# Redesigning a minibinder for 5-formyltetrahydrofolate cyclo-ligase

The target was 5-formyltetrahydrofolate cyclo-ligase from Chlorobiaceae, an enzyme of folate metabolism, or possibly one domain of it. The site combined an arginine-rich helix with neighboring loops bearing aromatic and charged side chains.

Target sequence: MNKAESKERIRRECRERRASMDSEEWRSASSLIAENVAGIQEFREARTVMMYLSMNERREVDTAPLISLCASFGNSSLYVPVTRGETLCMVPFNEGDEVTDGRFGQPEPVSDNGCADVLPDVVILPVVAVDREGRRLGYGKGYYDRFIAGLRLQGATPFTLAVAFSFQLVSHVPEDPWDEKIDCVVTEKEVVRF

The starting binder, with 88 residues and three helices: GRMTEGEKRRRLAEVEAEAERLMEEEIRLYLAKGHTARTIEALVQDDVADHLIEAHFEYPDLTLDELDPIYRRVIKEARRILEEDERR

The two are predicted to dock like this:
Amino acid sequence: MNKAESKERIRRECRERRASMDSEEWRSASSLIAENVAGIQEFREARTVMMYLSMNERREVDTAPLISLCASFGNSSLYVPVTRGETLCMVPFNEGDEVTDGRFGQPEPVSDNGCADVLPDVVILPVVAVDREGRRLGYGKGYYDRFIAGLRLQGATPFTLAVAFSFQLVSHVPEDPWDEKIDCVVTEKEVVRF
Amino acid sequence: GRMTEGEKRRRLAEVEAEAERLMEEEIRLYLAKGHTARTIEALVQDDVADHLIEAHFEYPDLTLDELDPIYRRVIKEARRILEEDERR
Repeated sequence: MNKAESKERIRRECRERRASMDSEEWRSASSLIAENVAGIQEFREARTVMMYLSMNERREVDTAPLISLCASFGNSSLYVPVTRGETLCMVPFNEGDEVTDGRFGQPEPVSDNGCADVLPDVVILPVVAVDREGRRLGYGKGYYDRFIAGLRLQGATPFTLAVAFSFQLVSHVPEDPWDEKIDCVVTEKEVVRF
Repeated sequence: GRMTEGEKRRRLAEVEAEAERLMEEEIRLYLAKGHTARTIEALVQDDVADHLIEAHFEYPDLTLDELDPIYRRVIKEARRILEEDERR
């Protein structure tokens, strides 16, 4: 089985399993994930957080509880990712801001005030699958790889954290040359540092 | 490397054929498992989008603007196949 076919199988299996979650299962697991993220010192100390807006009808890990946590800290600024052409940039975001669909259906804020010129302390990103080496498959993964690589070229060292349901933590994800390593994955069952 | 226009056209045709194969295979597999047309369409949309985004990162000369028409054609065909299946 070649790399492309292996990736297709893993994505199919993880997305199908995720689609089978009912509302209570999804909400409960998302809440436990948020509790586990709240215990991570890097997240609690972050002054600048970039965090994706979850596609809830696709049963992505619900980021609403994490957004509320950031707001409750009082000294952190929240940003969300927006695709601009072939790149990913950070846009300021507050709870309740209006959202719209991006090119491939991902939620993005309606605001077009331009990309922020700040460096994040923490990046919280989605995956379809992740393994115990920190290799990822996912919606928009290449955008995150390009974004993280760009931050690192500027000398930044953001703490990079994926949130995932435990069934998305798989035995092996095939590598690509453009892959960027992440620091941590958090599920409803465990925190794995890489 | 920059692709010539001929190379780009051939690569776009290959990417579209691969996306069509993926879509058709997924529809067949998900129908056999008893998923609804609505669920299948959502799953296929997401996996085809990932395939095309990944093609852009593998071949950066293929822009997302050039890949978008492929996405639309493949999803339109997926809908047609699912509608035809529902009528049976």

Every structure here was modelled, and each effect on binding came from a calculation on the interface, not from a laboratory measurement.

At the start, the binder's first helix lay against target Glu8, Arg12 and Glu16. Its second offered Asp46, Asp47 and Asp50 to target Arg15, and its third reached target Glu86 and Arg103. Each variant was made from and compared with the working design, the best one so far. Mutations were carried forward only where stated.

1. The first variant had proline in place of Leu22, isoleucine in place of Leu64 and proline in place of Asp65. On the target, Leu22 had touched Glu8, Leu64 had met Glu86 and Tyr143, and Asp65 had paired with Arg103. The mutations were predicted to be tolerated, without gain. Ile64 made a backbone hydrogen bond to target Glu86, and binder Asp68 took over the Arg103 salt bridge, perhaps compensating for Asp65.

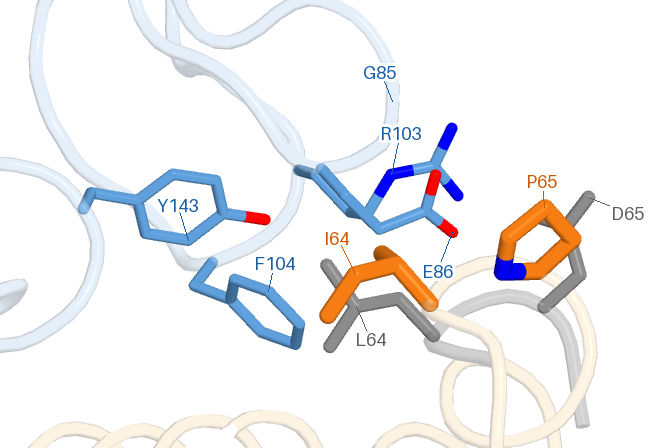
Isoleucine in place of Leu64 and proline in place of Asp65 near target Glu86 and Arg103, with old side chains gray, new ones orange and target residues blue. These views use one predicted model apiece and draw its polar contacts as dashes; some don't hold up in repeat predictions, and the text doesn't count them.

2. Next came alanine in place of Glu26, valine in place of Ile53 and arginine in place of Asp68. Glu26 had paired with target Arg12, Ile53 had rested on target Phe104 and Tyr143, and Asp68 had grazed target Arg103. This was a much poorer predicted binder. Val53 kept its neighbors, but the first helix lost its salt bridges to Arg12, and Arg68 lay against Arg103. A worse charge match probably contributed.

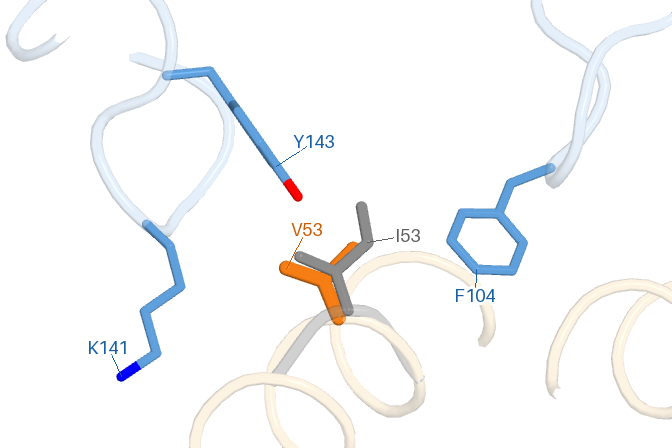
Valine in place of Ile53, with target Phe104, Lys141 and Tyr143.

3. Tryptophan in place of Leu43, which had touched target Arg15, accompanied tyrosine in place of Phe57, which had nestled among target Gly142, Tyr143, Arg146 and Trp178. The pair was predicted to diminish binding sharply. Trp43 added target Glu16 and Ala19, while Tyr57 lost Gly142 and Tyr143. The larger side chains may have fitted their spaces poorly.

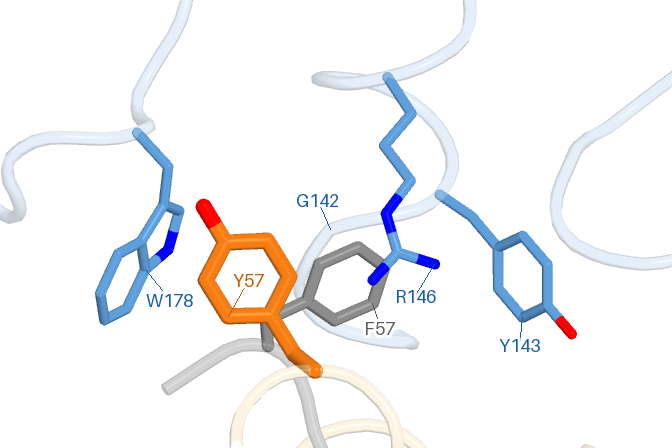
Tyrosine in place of Phe57, with target Gly142, Tyr143, Arg146 and Trp178.

4. This variant put tryptophan in place of Ala49, glutamate in place of Asp50 and tyrosine in place of His56. Ala49 had touched target Phe104, Asp50 target Arg11, Arg15 and Tyr139, and His56 target Glu86. It underperformed badly in silico. Trp49 reached Tyr139 and Tyr56 hydrogen-bonded to Glu86, but Glu50 traded the Arg15 salt bridge for a bond to target Gly140's backbone, possibly a costly exchange.

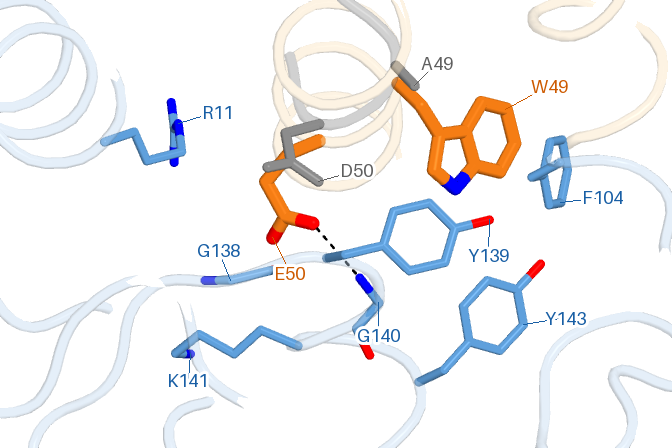
Glutamate in place of Asp50 and tryptophan in place of Ala49, with target Phe104, Tyr139 and Gly140.

5. Serine went in place of Ala49, beside target Phe104, and aspartate in place of Glu54, which had paired with target Lys7 and Arg11 but sat near target Asp176. The mutations were predicted to boost binding greatly, and this became the working design. The binder shifted: Ser49 hydrogen-bonded to target Arg58, Asp54 paired with target Lys141, and binder Arg38 reached the target backbone at Ala19 and Glu57. First-helix contacts with target Arg12 fell away. The new seating probably explained the gain, though neither mutation was tested alone.

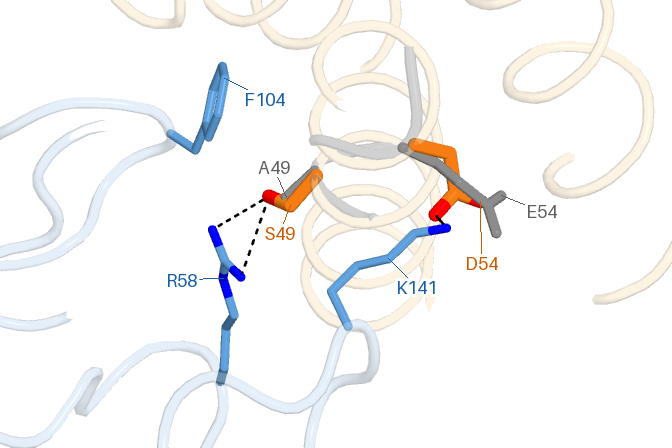
Aspartate in place of Glu54 and serine in place of Ala49, with target Arg58, Phe104 and Lys141.

6. Tyrosine in place of Phe57 was combined with histidine in place of Arg72. Phe57 now lay among target Glu86, Lys141, Tyr143 and Arg146, while Arg72 bonded to the backbone of target Asp101 and Gly102. The combination was predicted to be very damaging. Tyr57 hydrogen-bonded to Arg146 but left Tyr143, and His72 only skimmed the target. Binder Asp46 also lost its salt bridge to target Arg15, suggesting a wider disturbance.

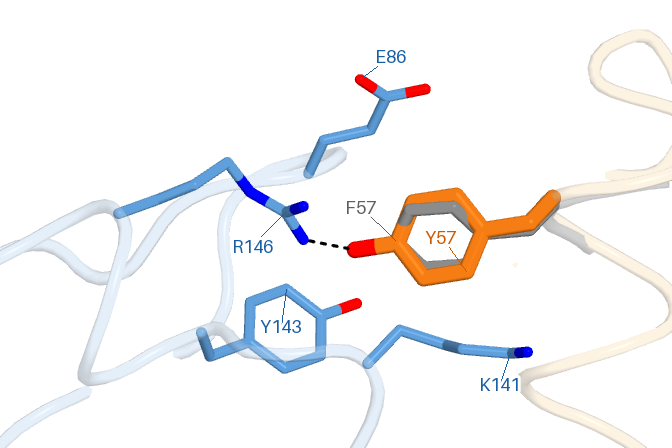
Tyrosine in place of Phe57, with target Glu86, Lys141, Tyr143 and Arg146.

7. Glutamate in place of Leu29, which had no lasting target contact, came with tyrosine in place of Arg72, the partner of target Asp101 and Gly102. Predicted binding was essentially unchanged. Glu29 stayed clear of the target, and Tyr72 bonded to its backbone at Gly102 and Gly105. The hydroxyl may have stood in for arginine as a hydrogen-bond donor.

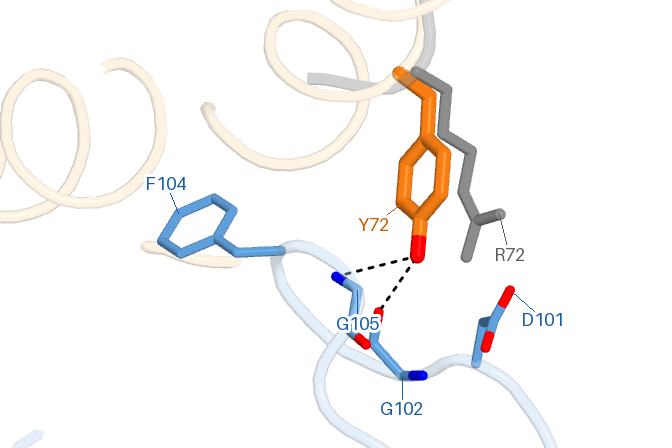
Tyrosine in place of Arg72, with target Asp101, Gly102 and Gly105.

8. This variant carried arginine in place of Asp50, methionine in place of Leu52 and glycine in place of Tyr71. Asp50 had paired with target Arg15, the other two had touched target Phe104, and Tyr71 had also bonded to target Arg58. In silico, it underperformed severely. Met52 kept Phe104, but Gly71 lost contact. Arg50 paired with target Glu8 while approaching target Arg11 and Arg15, so repulsion and the missing ring were both plausible costs.

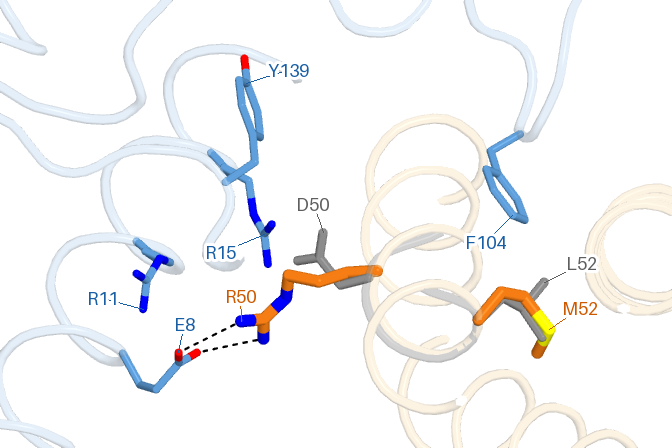
Arginine in place of Asp50 and methionine in place of Leu52, with target Glu8, Arg11, Arg15 and Phe104.

9. Asparagine in place of Thr39 joined tryptophan in place of Leu43. Thr39 had bonded to target Ala19's backbone, and Leu43 had covered target Arg15, Glu16 and Ala19. A far poorer predicted binder resulted. Asn39 disengaged, Trp43 kept only Arg15, and the binder moved, losing its Arg38 backbone bonds. This close approach between helices may leave little room for tryptophan.

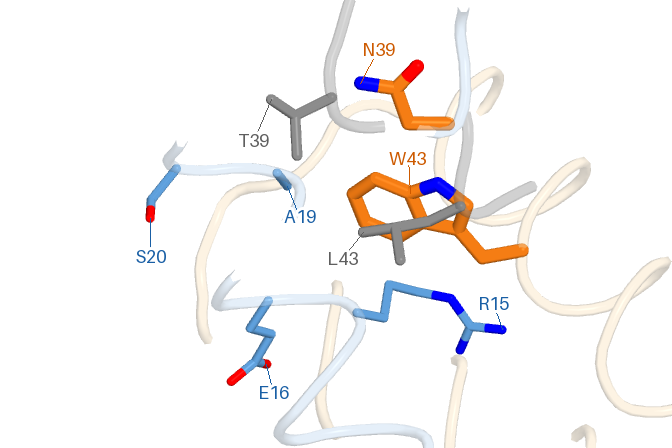
Tryptophan in place of Leu43 and asparagine in place of Thr39, with target Arg15, Glu16 and Ala19.

10. The mutations were leucine in place of Lys33, serine in place of Ala42 and phenylalanine in place of Leu52. Lys33 had paired with target Glu16, Ala42 had brushed target Ala19, Glu57 and Arg58, and Leu52 had met target Phe104. They were predicted to diminish binding. Ser42 and Phe52 kept similar contacts, but binder Leu33, Tyr30 and His35 all lost interactions with Glu16, the likeliest cause.

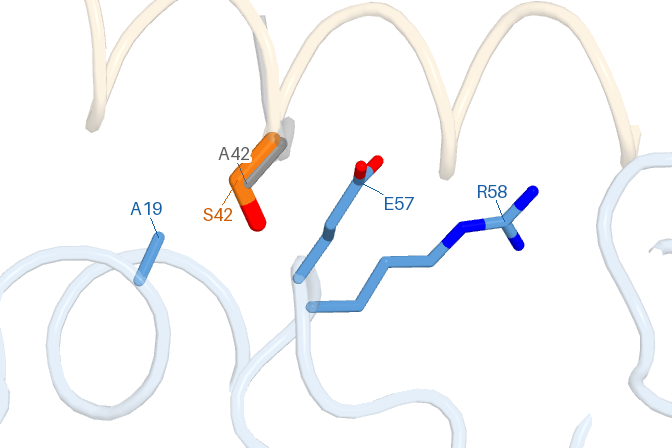
Serine in place of Ala42, with target Ala19, Glu57 and Arg58.

11. Tyrosine went in place of Asp50, glycine in place of Asp54 and arginine in place of Tyr71. The aspartates had paired with target Arg15 and Lys141 respectively, and Tyr71 had contacted target Arg58 and Phe104. The variant underperformed in silico. Tyr50 leaned on Lys141, Gly54 hardly reached it, and Arg71 stayed on Phe104. Removing acids and adding a base probably suited this positive surface poorly.

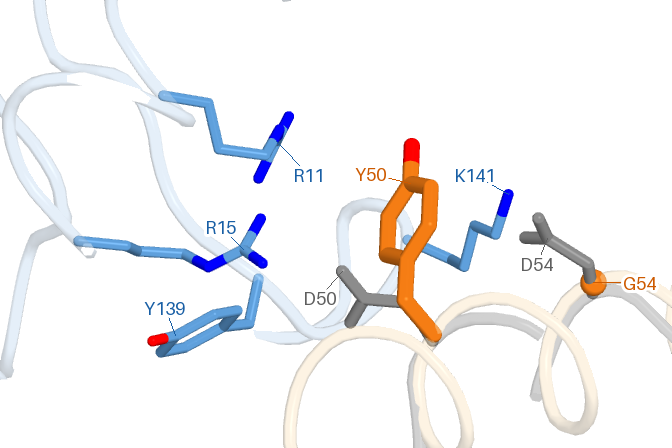
Tyrosine in place of Asp50 and glycine in place of Asp54, with target Arg15 and Lys141.

12. Here the binder had glutamate in place of both Leu64 and Tyr71, and lysine in place of Arg79. The first two had touched target Phe104, Tyr71 also bonding to target Arg58, while Arg79 had grazed target Glu57. These mutations were predicted to be highly damaging. Glu64 paired with target Arg103, but Glu71 and Lys79 made no lasting contact, and the binder shifted. Carboxylates were presumably poor company for the Phe104 ring.

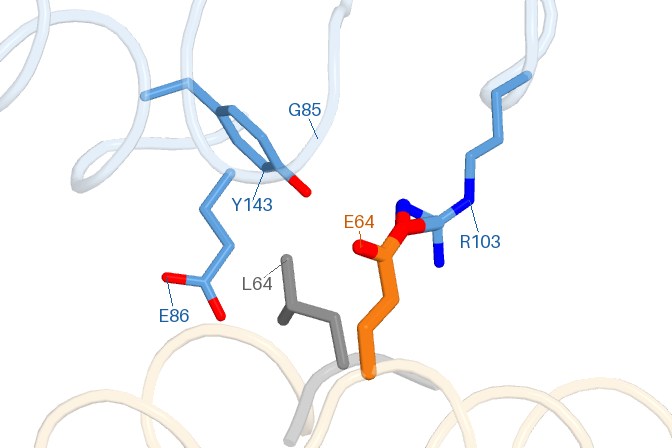
Glutamate in place of Leu64, with target Glu86, Arg103 and Tyr143.

13. Asparagine in place of Asp68 came with tryptophan in place of Tyr71. Asp68 had touched target Arg103 and bonded to target Phe104's backbone, and Tyr71 had engaged target Arg58 and Phe104. The variant performed about equally in silico. Asn68 preserved its predecessor's contacts, while Trp71 covered target Phe104 and Gly105. Extra packing may have balanced the lost hydrogen bond to Arg58.

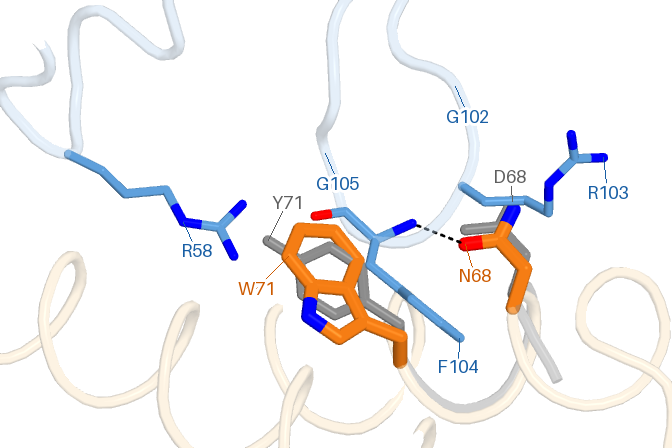
Asparagine in place of Asp68 and tryptophan in place of Tyr71, with target Arg58, Arg103, Phe104 and Gly105.

14. Tyrosine was put in place of both Phe57, the neighbor of target Glu86, Lys141, Tyr143 and Arg146, and Leu67, which had rested on target Phe104. This was predicted to diminish binding steeply. Tyr57 lay against target Gly142, Arg146 and Trp178, Tyr67 lost contact, and binder Arg38 released the target backbone. Neither tyrosine seemed able to reproduce the earlier packing.

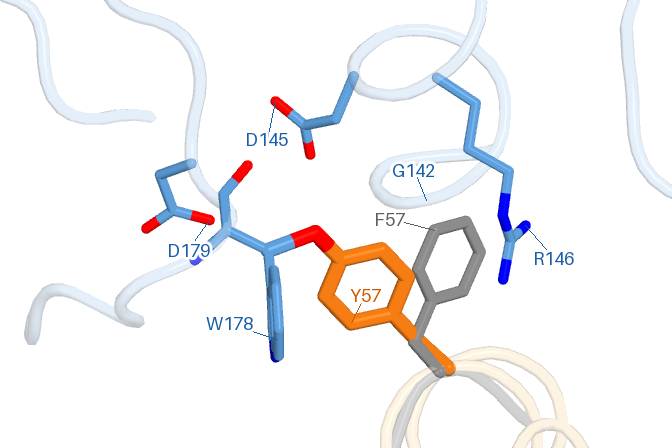
Tyrosine in place of Phe57, with target Gly142, Arg146 and Trp178.

15. This variant had glutamate in place of Ser49, valine in place of Leu52 and serine in place of Arg72. Their target partners had been Arg58, Phe104 and the Asp101–Gly102 backbone, respectively. It was a much poorer predicted binder. Glu49 lay on Phe104, while Val52 and Ser72, perhaps too short, lost contact. The binder shifted, returning its first helix to target Glu8.

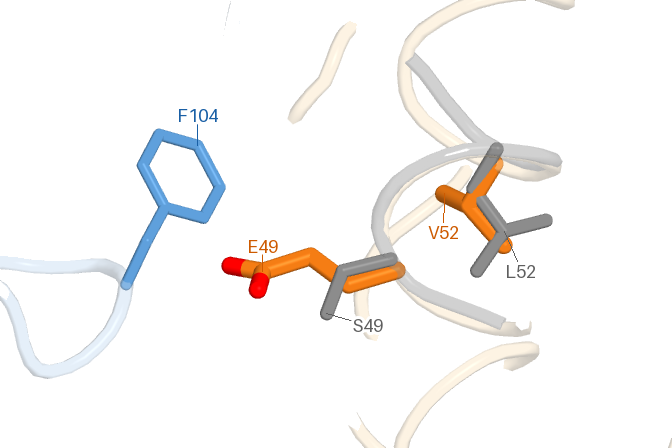
Glutamate in place of Ser49 and valine in place of Leu52, with target Phe104.

16. Glycine in place of Ala42 accompanied histidine in place of Asp50 and alanine in place of Phe57. Ala42 had made only glancing contacts, Asp50 had paired with target Arg15, and Phe57 had met target Glu86, Lys141, Tyr143 and Arg146. The set was predicted to be damaging. Gly42 remained marginal, His50 touched target Arg11, and Ala57 merely brushed Lys141. Both the lost salt bridge and the lost packing may have mattered.

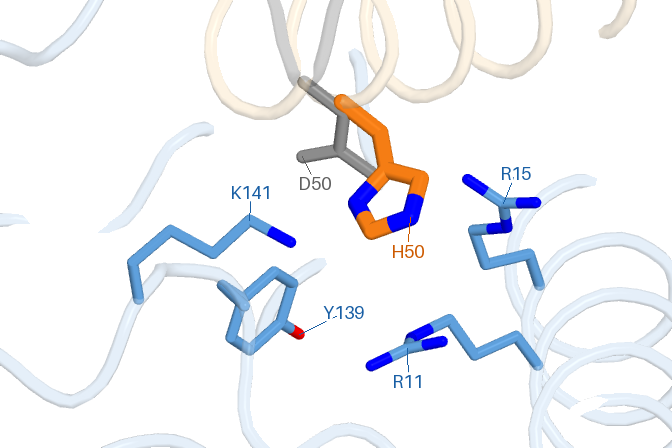
Histidine in place of Asp50, with target Arg11, Arg15, Tyr139 and Lys141.

17. Lysine went in place of Leu29, which lay off the interface, and leucine in place of Phe57, among target Glu86, Lys141, Tyr143 and Arg146. The pair was predicted to be tolerated, with little change. Lys29 found no partner, and Leu57 retained Glu86 and Lys141, suggesting that a medium-sized hydrophobic side chain could suffice there.

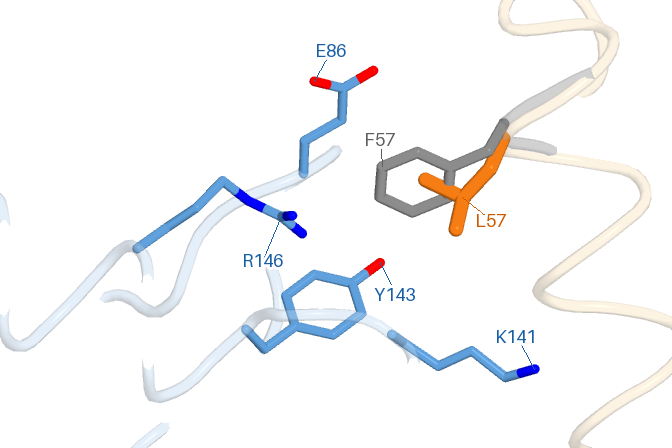
Leucine in place of Phe57, with target Glu86, Lys141, Tyr143 and Arg146.

18. Alanine in place of both Asp54 and Pro69 came with tryptophan in place of Tyr71. Asp54 had paired with target Lys141, Pro69 had no lasting contact, and Tyr71 had engaged target Arg58 and Phe104. The variant outperformed the working design in silico and replaced it. Ala54 scarcely reached Lys141, Ala69 stayed clear, and Trp71 covered target Phe104 and Gly105. Binder Ala42 and Asp46 settled against Arg58, while Ser49 exchanged its Arg58 bond for contact with Phe104. Similar packing had brought no gain in variant 13, so the contacts did not fully explain this one.

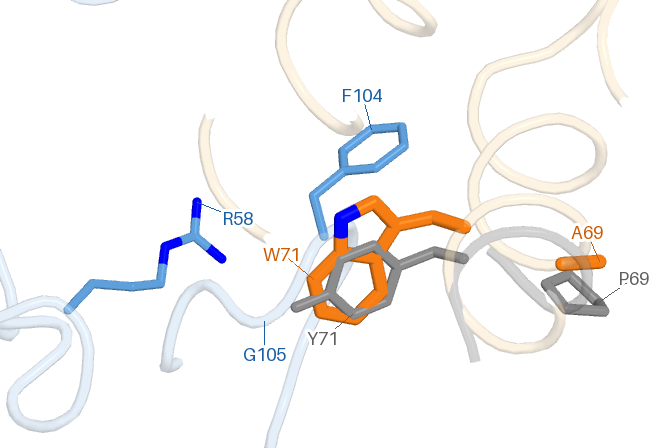
Tryptophan in place of Tyr71 and alanine in place of Pro69, with target Arg58, Phe104 and Gly105.

Variant 18 was the best overall, a far better predicted binder than the start, with a confidently modelled interface. It carried serine in place of Ala49, alanine in place of both Glu54 and Pro69, and tryptophan in place of Tyr71.

Final sequence: GRMTEGEKRRRLAEVEAEAERLMEEEIRLYLAKGHTARTIEALVQDDVSDHLIAAHFEYPDLTLDELDAIWRRVIKEARRILEEDERR

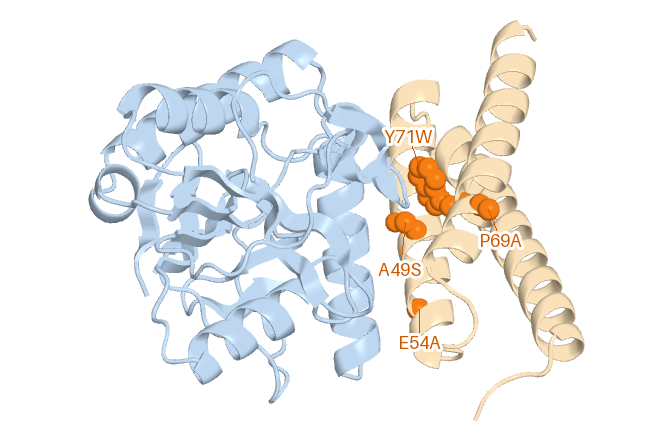
The final complex, with the target pale blue, the binder pale orange and side chains that differ from the start as orange spheres.

The predictions favored an acidic second helix, with binder Asp46, Asp47 and Asp50 facing target Arg15, and Asp46 also reaching target Arg18 and Arg58. They favored hydrophobic cover for target Phe104 from binder Leu52, Ile53, Leu64, Leu67 and an aromatic residue at 71. Small side chains suited binder positions 49 and 54, and phenylalanine or leucine suited 57. At the edges, binder Lys33 and His35 held target Glu16, while binder Arg38, Thr39 and a long hydrogen-bond donor at 72 gripped the target backbone.

Because mutations always came in groups, what to avoid is an inference. The poorer predicted binders repeatedly replaced Asp50 or Leu52, put a large residue at 49, removed the ring at 71, or carried tryptophan at 43 or tyrosine at 57.